Researcher: The target is a DUF5615 domain-containing protein from Cytophagales: MKFIVDECTGPRVADWLIEKGFDVFSVFRQGRGMKDIQILQKATEEQRIIITNDRDFGELIFKTGLPHKGVIFMRLKDETSGNKVEILSRFFETNIDLINNVNFIVVTEESIRVRMIRKV

The starting nanobody is: EVQLLESGGGEVQPGGSLRLSCAASGFTFSSYWMSWYRQAPGKQREWVSTIDDEGGTLYAESVKGRFTISRDNAKNTLYLQMSSLRAEDTAVYYCAKINLKGSSGRRLTISWGQGTLVTVKP

In silico complex, binder last:
């Protein structure tokens, strides 16, 4: 699996994924200042799952029908890097099939939801 | 009041070209993402292309290399240059304003034009 982690999600999440053996593009470390369109284009071209905690970016992708190869949208009350990693770690332990299936997934401290494709 | 008025649709032979225009008013055009969508008879409306407020573009795979989205912020106009047209491109084409600030509630909405019909003869 390949990932792209947006800038505001941050480098610790990207580093944790690399430590787990994944191919990761960290926007914070490798593409500082990349715009949302560039992230979407790179994710589609390189078949990367987008990881983001940016609500505007998550809603943009879901509601407009823009192309993606999977999205993990973290909606967390505690936005510290430690909490991000902990929540992702729990999600990966039990939900690998959801991640592999090109889904739009919303992850909170309490829940994991696959969002259905919206009719436009 | 947001208004989006498409024009430039019509009948064309396969392999032909058309340029669609969308005249926008009632908002600060240069600040918003703009998109084209299309709806073929009996099908759901589908995304075609998007241009952001800084000129970055994205295309559906089915139109990539054949269609070009652009904007003229001085004229408040969105364009779609279509070339190498195919029968499957026959649809009503809609201009769309992407309302990124679904206000403080973070609700993203889409404002739609009335559509312009493109017919590619089989």
């Amino acid at each position: 699996m390949k990932f792209i982690v947006d800038e505001c999600t941050g480098p610790r999440v990207a580093d944790w994924l690399i430590e787990k053996g994944f191919d990761v593009f960290s926007v914070f470390r490798q593409g500082r200042g990349m715009k949302d369109i560039q992230i979407l284009q790179k994710a589609t071209e390189e078949q990367r799952i987008i990881i983001t905690n940016d609500r505007d970016f998550g809603e943009l992708i879901f509601k407009t029908g823009l192309p993606h190869k999977g999205v993990i949208f973290m909606r967390l009350k505690d936005e510290t890097s430690g909490n991000k990693v902990e929540i992702l770690s729990r999600f990966f332990e039990t939900n690998i099939d959801l991640i592999n299936n090109v889904n739009f997934i919303v992850v909170t401290e309490e829940s994991i939801r696959v969002r259905m494709i919206r009719k436009v | 009041e947001v208004q989006l008025l498409e024009s430039g649709g019509g009948e064309v032979q396969p392999g032909g070209s058309l340029r669609l225009s969308c005249a926008a008013s009632g908002f600060t055009f240069s600040s918003y993402w703009m998109s084209w969508y299309r709806q073929a008879p009996g099908k759901q409306r589908e995304w075609v292309s998007t241009i952001d407020d800084e000129g970055g573009t994205l295309y559906a795979e089915s139109v990539k290399g054949r269609f070009t989205i652009s904007r003229d912020n001085a004229k408040n106009t969105l364009y779609l240059q279509m070339s190498s047209l195919r029968a499957e491109d026959t649809a009503v084409y809609y201009c769309a304003k992407i309302n990124l600030k679904g206000s403080s509630g973070r609700r993203l909405t889409i404002s739609w034009g009335q559509g312009t019909l493109v017919t590619v003869k089989p």

Modeller: All structures and binding effects here are predictions from computer-built interfaces, not measurements.

Researcher: Numbering each chain sequentially, binder G56 in CDR2 only grazes target I37. What does G56I do?

Modeller: It is predicted to be beneficial, and this mutant becomes the parent sequence. I56 rests against target I37 and Q38, probably covering helix surface that glycine leaves open.

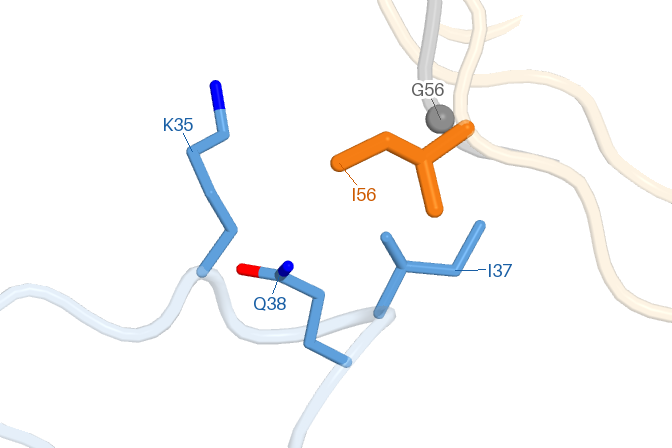
G56I beside target K35, I37 and Q38, with the old residue gray, the new one orange and the target's residues blue. These views use one predicted model apiece and draw its polar contacts as dashes; the text goes by what most predictions agree on, which may be fewer bonds.

Researcher: Next door, T57 lightly brushes target I37 and Q41. How about T57F?

Modeller: The prediction is neutral, so threonine stays. The ring makes the same faint contacts, apparently adding bulk without engaging the target.

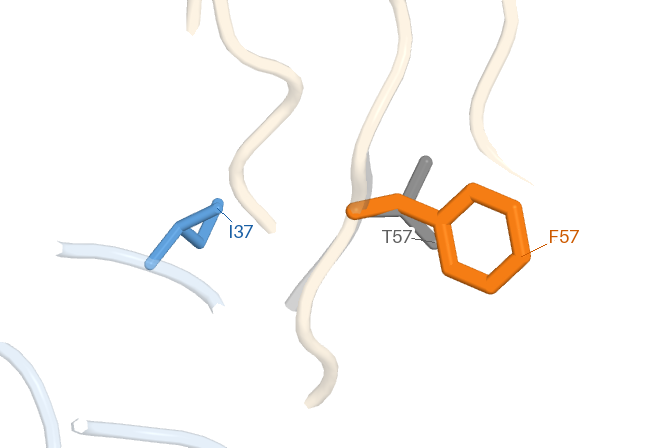
T57F with target I37.

Researcher: E54 in CDR2 forms a salt bridge with target K35. What happens with E54I?

Modeller: This mutation is predicted to be neutral and is not kept. Isoleucine lies against K35, and that packing may compensate for the lost charge pair.

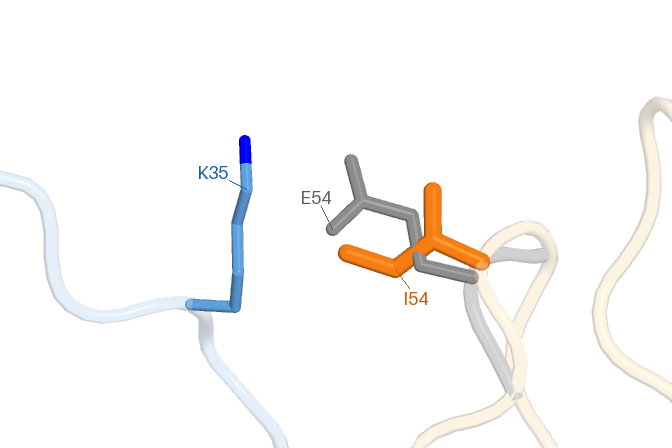
E54I with target K35.

Researcher: In the parent sequence, R106 of CDR3 has no consistent partner on the target. And R106D?

Modeller: It is predicted to be deleterious, so arginine remains. Aspartate just reaches target E59, and bringing like charges together may be the cost, though the contact is marginal.

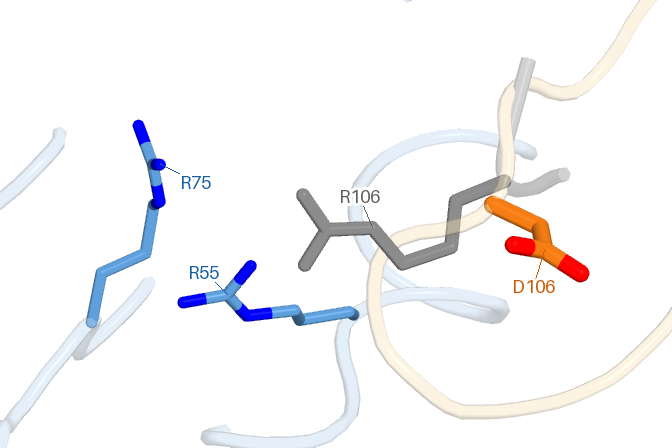
R106D with target R55 and R75.

Researcher: I110 in CDR3 skims target K63 and T64. How does I110E fare?

Modeller: The mutation is predicted to be strongly deleterious and is dropped. The mutant cannot be placed reliably on the target, so its contacts are unknown. A carboxylate may be costly where the interface partly shields it from water.

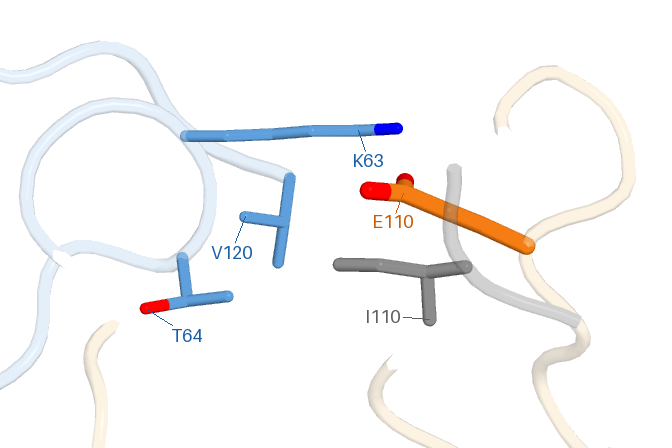
I110E with target K63, T64 and V120.

Researcher: L58 in CDR2 nestles against target I37, L40 and Q41. What about L58W?

Modeller: A deleterious effect is predicted, and leucine stays. Tryptophan keeps those partners and adds target T44, L66 and P67. Elsewhere, binder T50 meets target I37, binder T57 gains a backbone hydrogen bond with target Q41, and binder K101 meets target D56, while binder L108 loses target T64. The large ring may shift the nanobody into a poorer fit despite the added contacts.

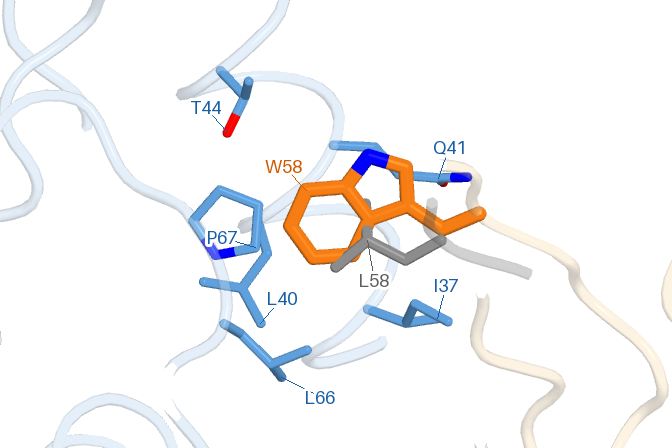
L58W with target I37, L40, Q41, T44, L66 and P67.

Researcher: R107 in CDR3 sits near target K63, another positive charge. What does R107W do?

Modeller: It is predicted to be deleterious and is set aside. Tryptophan removes the like-charge pairing but finds no lasting contact. The contacts do not explain the loss.

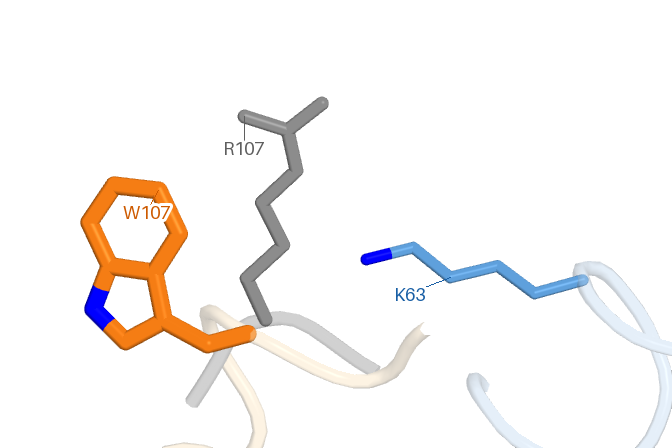
R107W with target K63.

Researcher: K101 in CDR3 makes glancing contact with target D56. And K101R?

Modeller: That mutation is predicted to be neutral, leaving the parent sequence unchanged. Arginine offers the same charge and the same tenuous contact, which probably explains the tie.

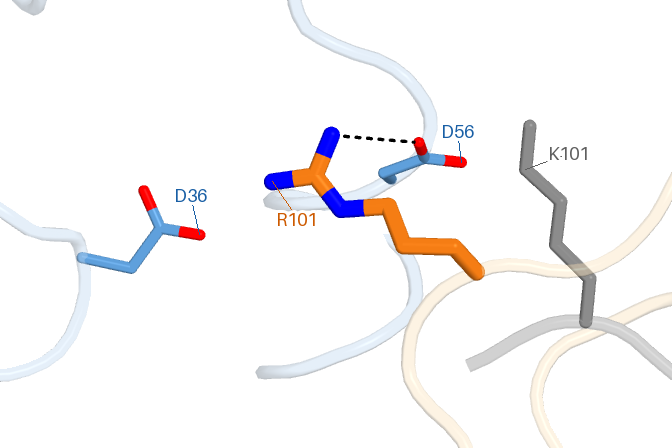
K101R with target D36 and D56.

Researcher: Returning to binder E54 and its salt bridge with target K35, what about E54S?

Modeller: Serine is predicted to be beneficial and joins I56 in the parent sequence. It hydrogen-bonds to K35, while binder L108 loses its packing with target T64. Since isoleucine is also tolerated, the salt bridge seems dispensable. A short polar side chain may engage the lysine at less cost in flexibility and hydration.

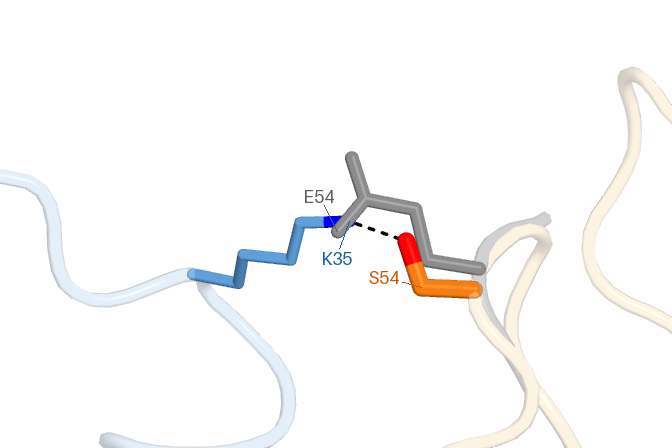
E54S with target K35.

Researcher: L108 in CDR3 leans on target L60 and K63, with a backbone hydrogen bond to K63. How does L108Y compare?

Modeller: It is predicted to be deleterious, so leucine is retained. Tyrosine contacts target L60, K63 and T64, but the hydrogen bond disappears. Accommodating the ring may displace the loop.

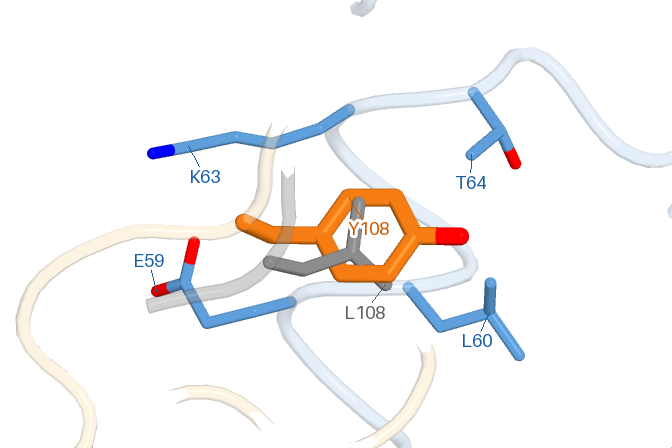
L108Y with target E59, L60, K63 and T64.

Researcher: Binder T57 still only brushes target I37 and Q41. What happens with T57H?

Modeller: The predicted effect is neutral, and the mutation is not adopted. Histidine engages those residues as little as threonine or phenylalanine does, suggesting that this side chain points mostly away from the target.

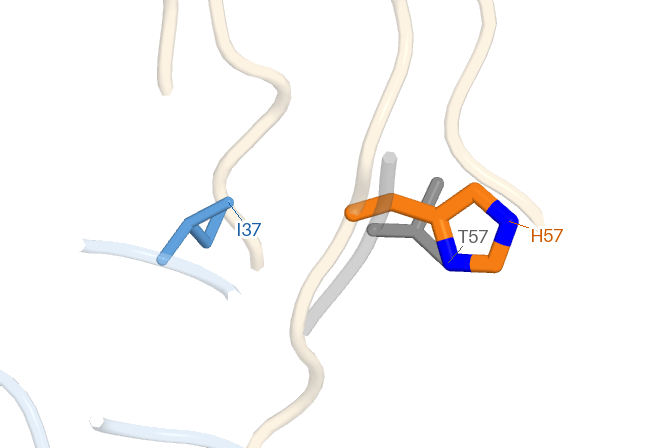
T57H with target I37.

Researcher: W33 in CDR1 lies against target D36, I37 and L60. What about W33M?

Modeller: This mutation is predicted to be beneficial and enters the parent sequence. Methionine keeps target I37 and L60 but gives up D36, and binder L108 regains target T64. A slimmer, flexible side chain may fit this hydrophobic patch more comfortably.

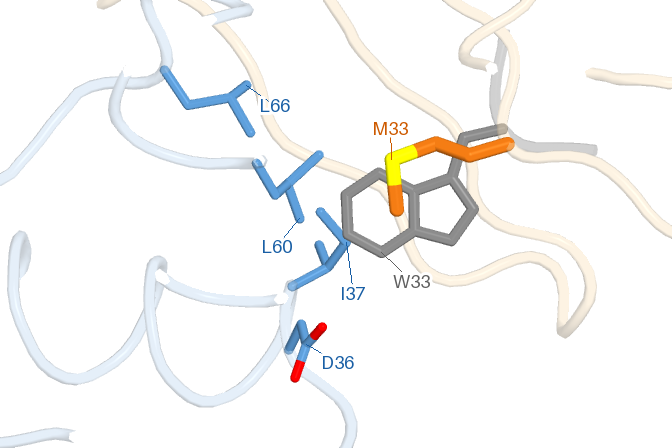
W33M with target D36, I37, L60 and L66.

Researcher: D52 in CDR2 rests on target I37. How does D52E fare?

Modeller: A strongly deleterious effect is predicted, so aspartate stays. Glutamate still contacts I37 and adds a hydrogen bond to its backbone, and binder W112 gains contact with target V120. However, binder S54 loses its hydrogen bond to target K35. The extra methylene may push CDR2 out of position, though these changes hardly explain so large a drop.

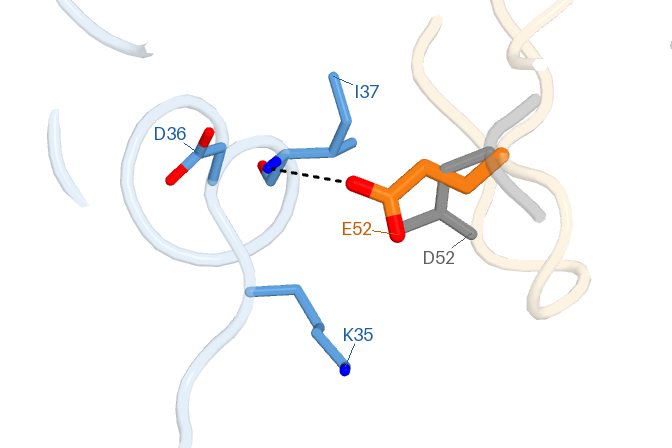
D52E with target K35, D36 and I37.

Researcher: I98 in CDR3 sits against target T64. And I98K?

Modeller: Lysine is predicted to be strongly deleterious and is not carried forward. No trustworthy bound arrangement emerges. A plausible reason is that it puts a charge where nonpolar packing is needed.

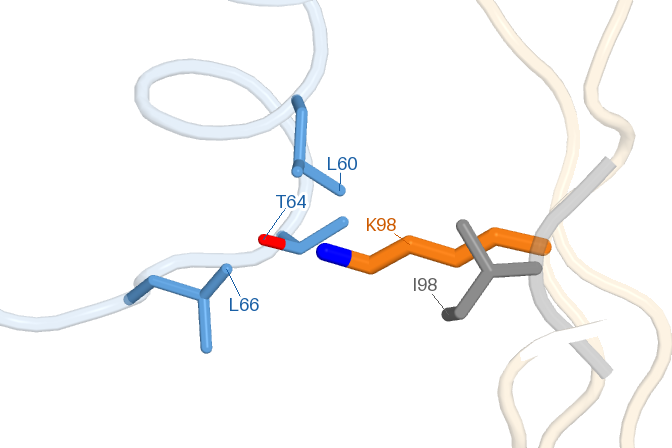
I98K overlaid on the parent sequence's pose, with target L60, T64 and L66.

Researcher: Binder L58 now contacts target Q41 and P67. What does L58V do?

Modeller: It is predicted to be strongly deleterious, and the parent sequence stands. Valine loses both partners and meets target I37 instead. With tryptophan also unfavorable, the site seems to suit leucine's intermediate size and reach.

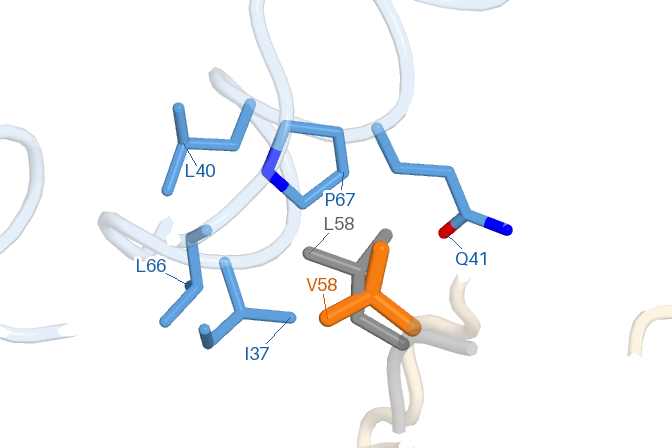
L58V with target I37, L40, Q41, L66 and P67.

Researcher: Which design comes out best overall?

Modeller: The one combining G56I, E54S and W33M, which is predicted to bind far better than the start: EVQLLESGGGEVQPGGSLRLSCAASGFTFSSYMMSWYRQAPGKQREWVSTIDDSGITLYAESVKGRFTISRDNAKNTLYLQMSSLRAEDTAVYYCAKINLKGSSGRRLTISWGQGTLVTVKP

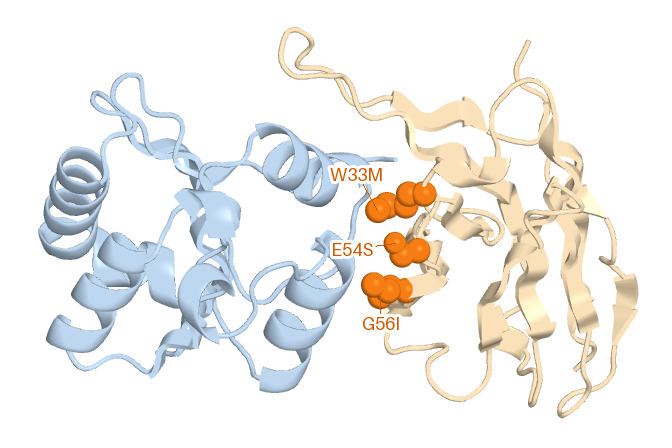
The whole final complex, with the target pale blue, the binder pale orange and the side chains changed by W33M, E54S and G56I as orange spheres.

Researcher: What does this target want from a binder?

Modeller: The predictions favor medium-sized nonpolar side chains against its helices. Binder M33 and I56 gather around target I37, with M33 also reaching L60. Binder L58 spans target Q41 and P67, while binder I98, L108 and I110 converge on target T64. Near target K35, they favor a small polar residue at binder position 54, next to the salt bridge from binder D53, and aspartate over glutamate at 52.

The framework contributes modelled contacts too, although no mutant tests them. Binder Y37 hydrogen-bonds to the backbone of target T64, binder W47 covers target L66 and P67, and binder Y37, Q44 and R45 meet the target's K119–V120 tail.

The predictions argue against lysine at binder position 98, glutamate at 110, bulky aromatics at 58 or 108, and shortening L58. They also favor keeping R106 and R107, for less clear reasons, while the mutations at 57 and 101 make little difference. Overall, they favor side chains sized to fit over those that simply touch more of the target.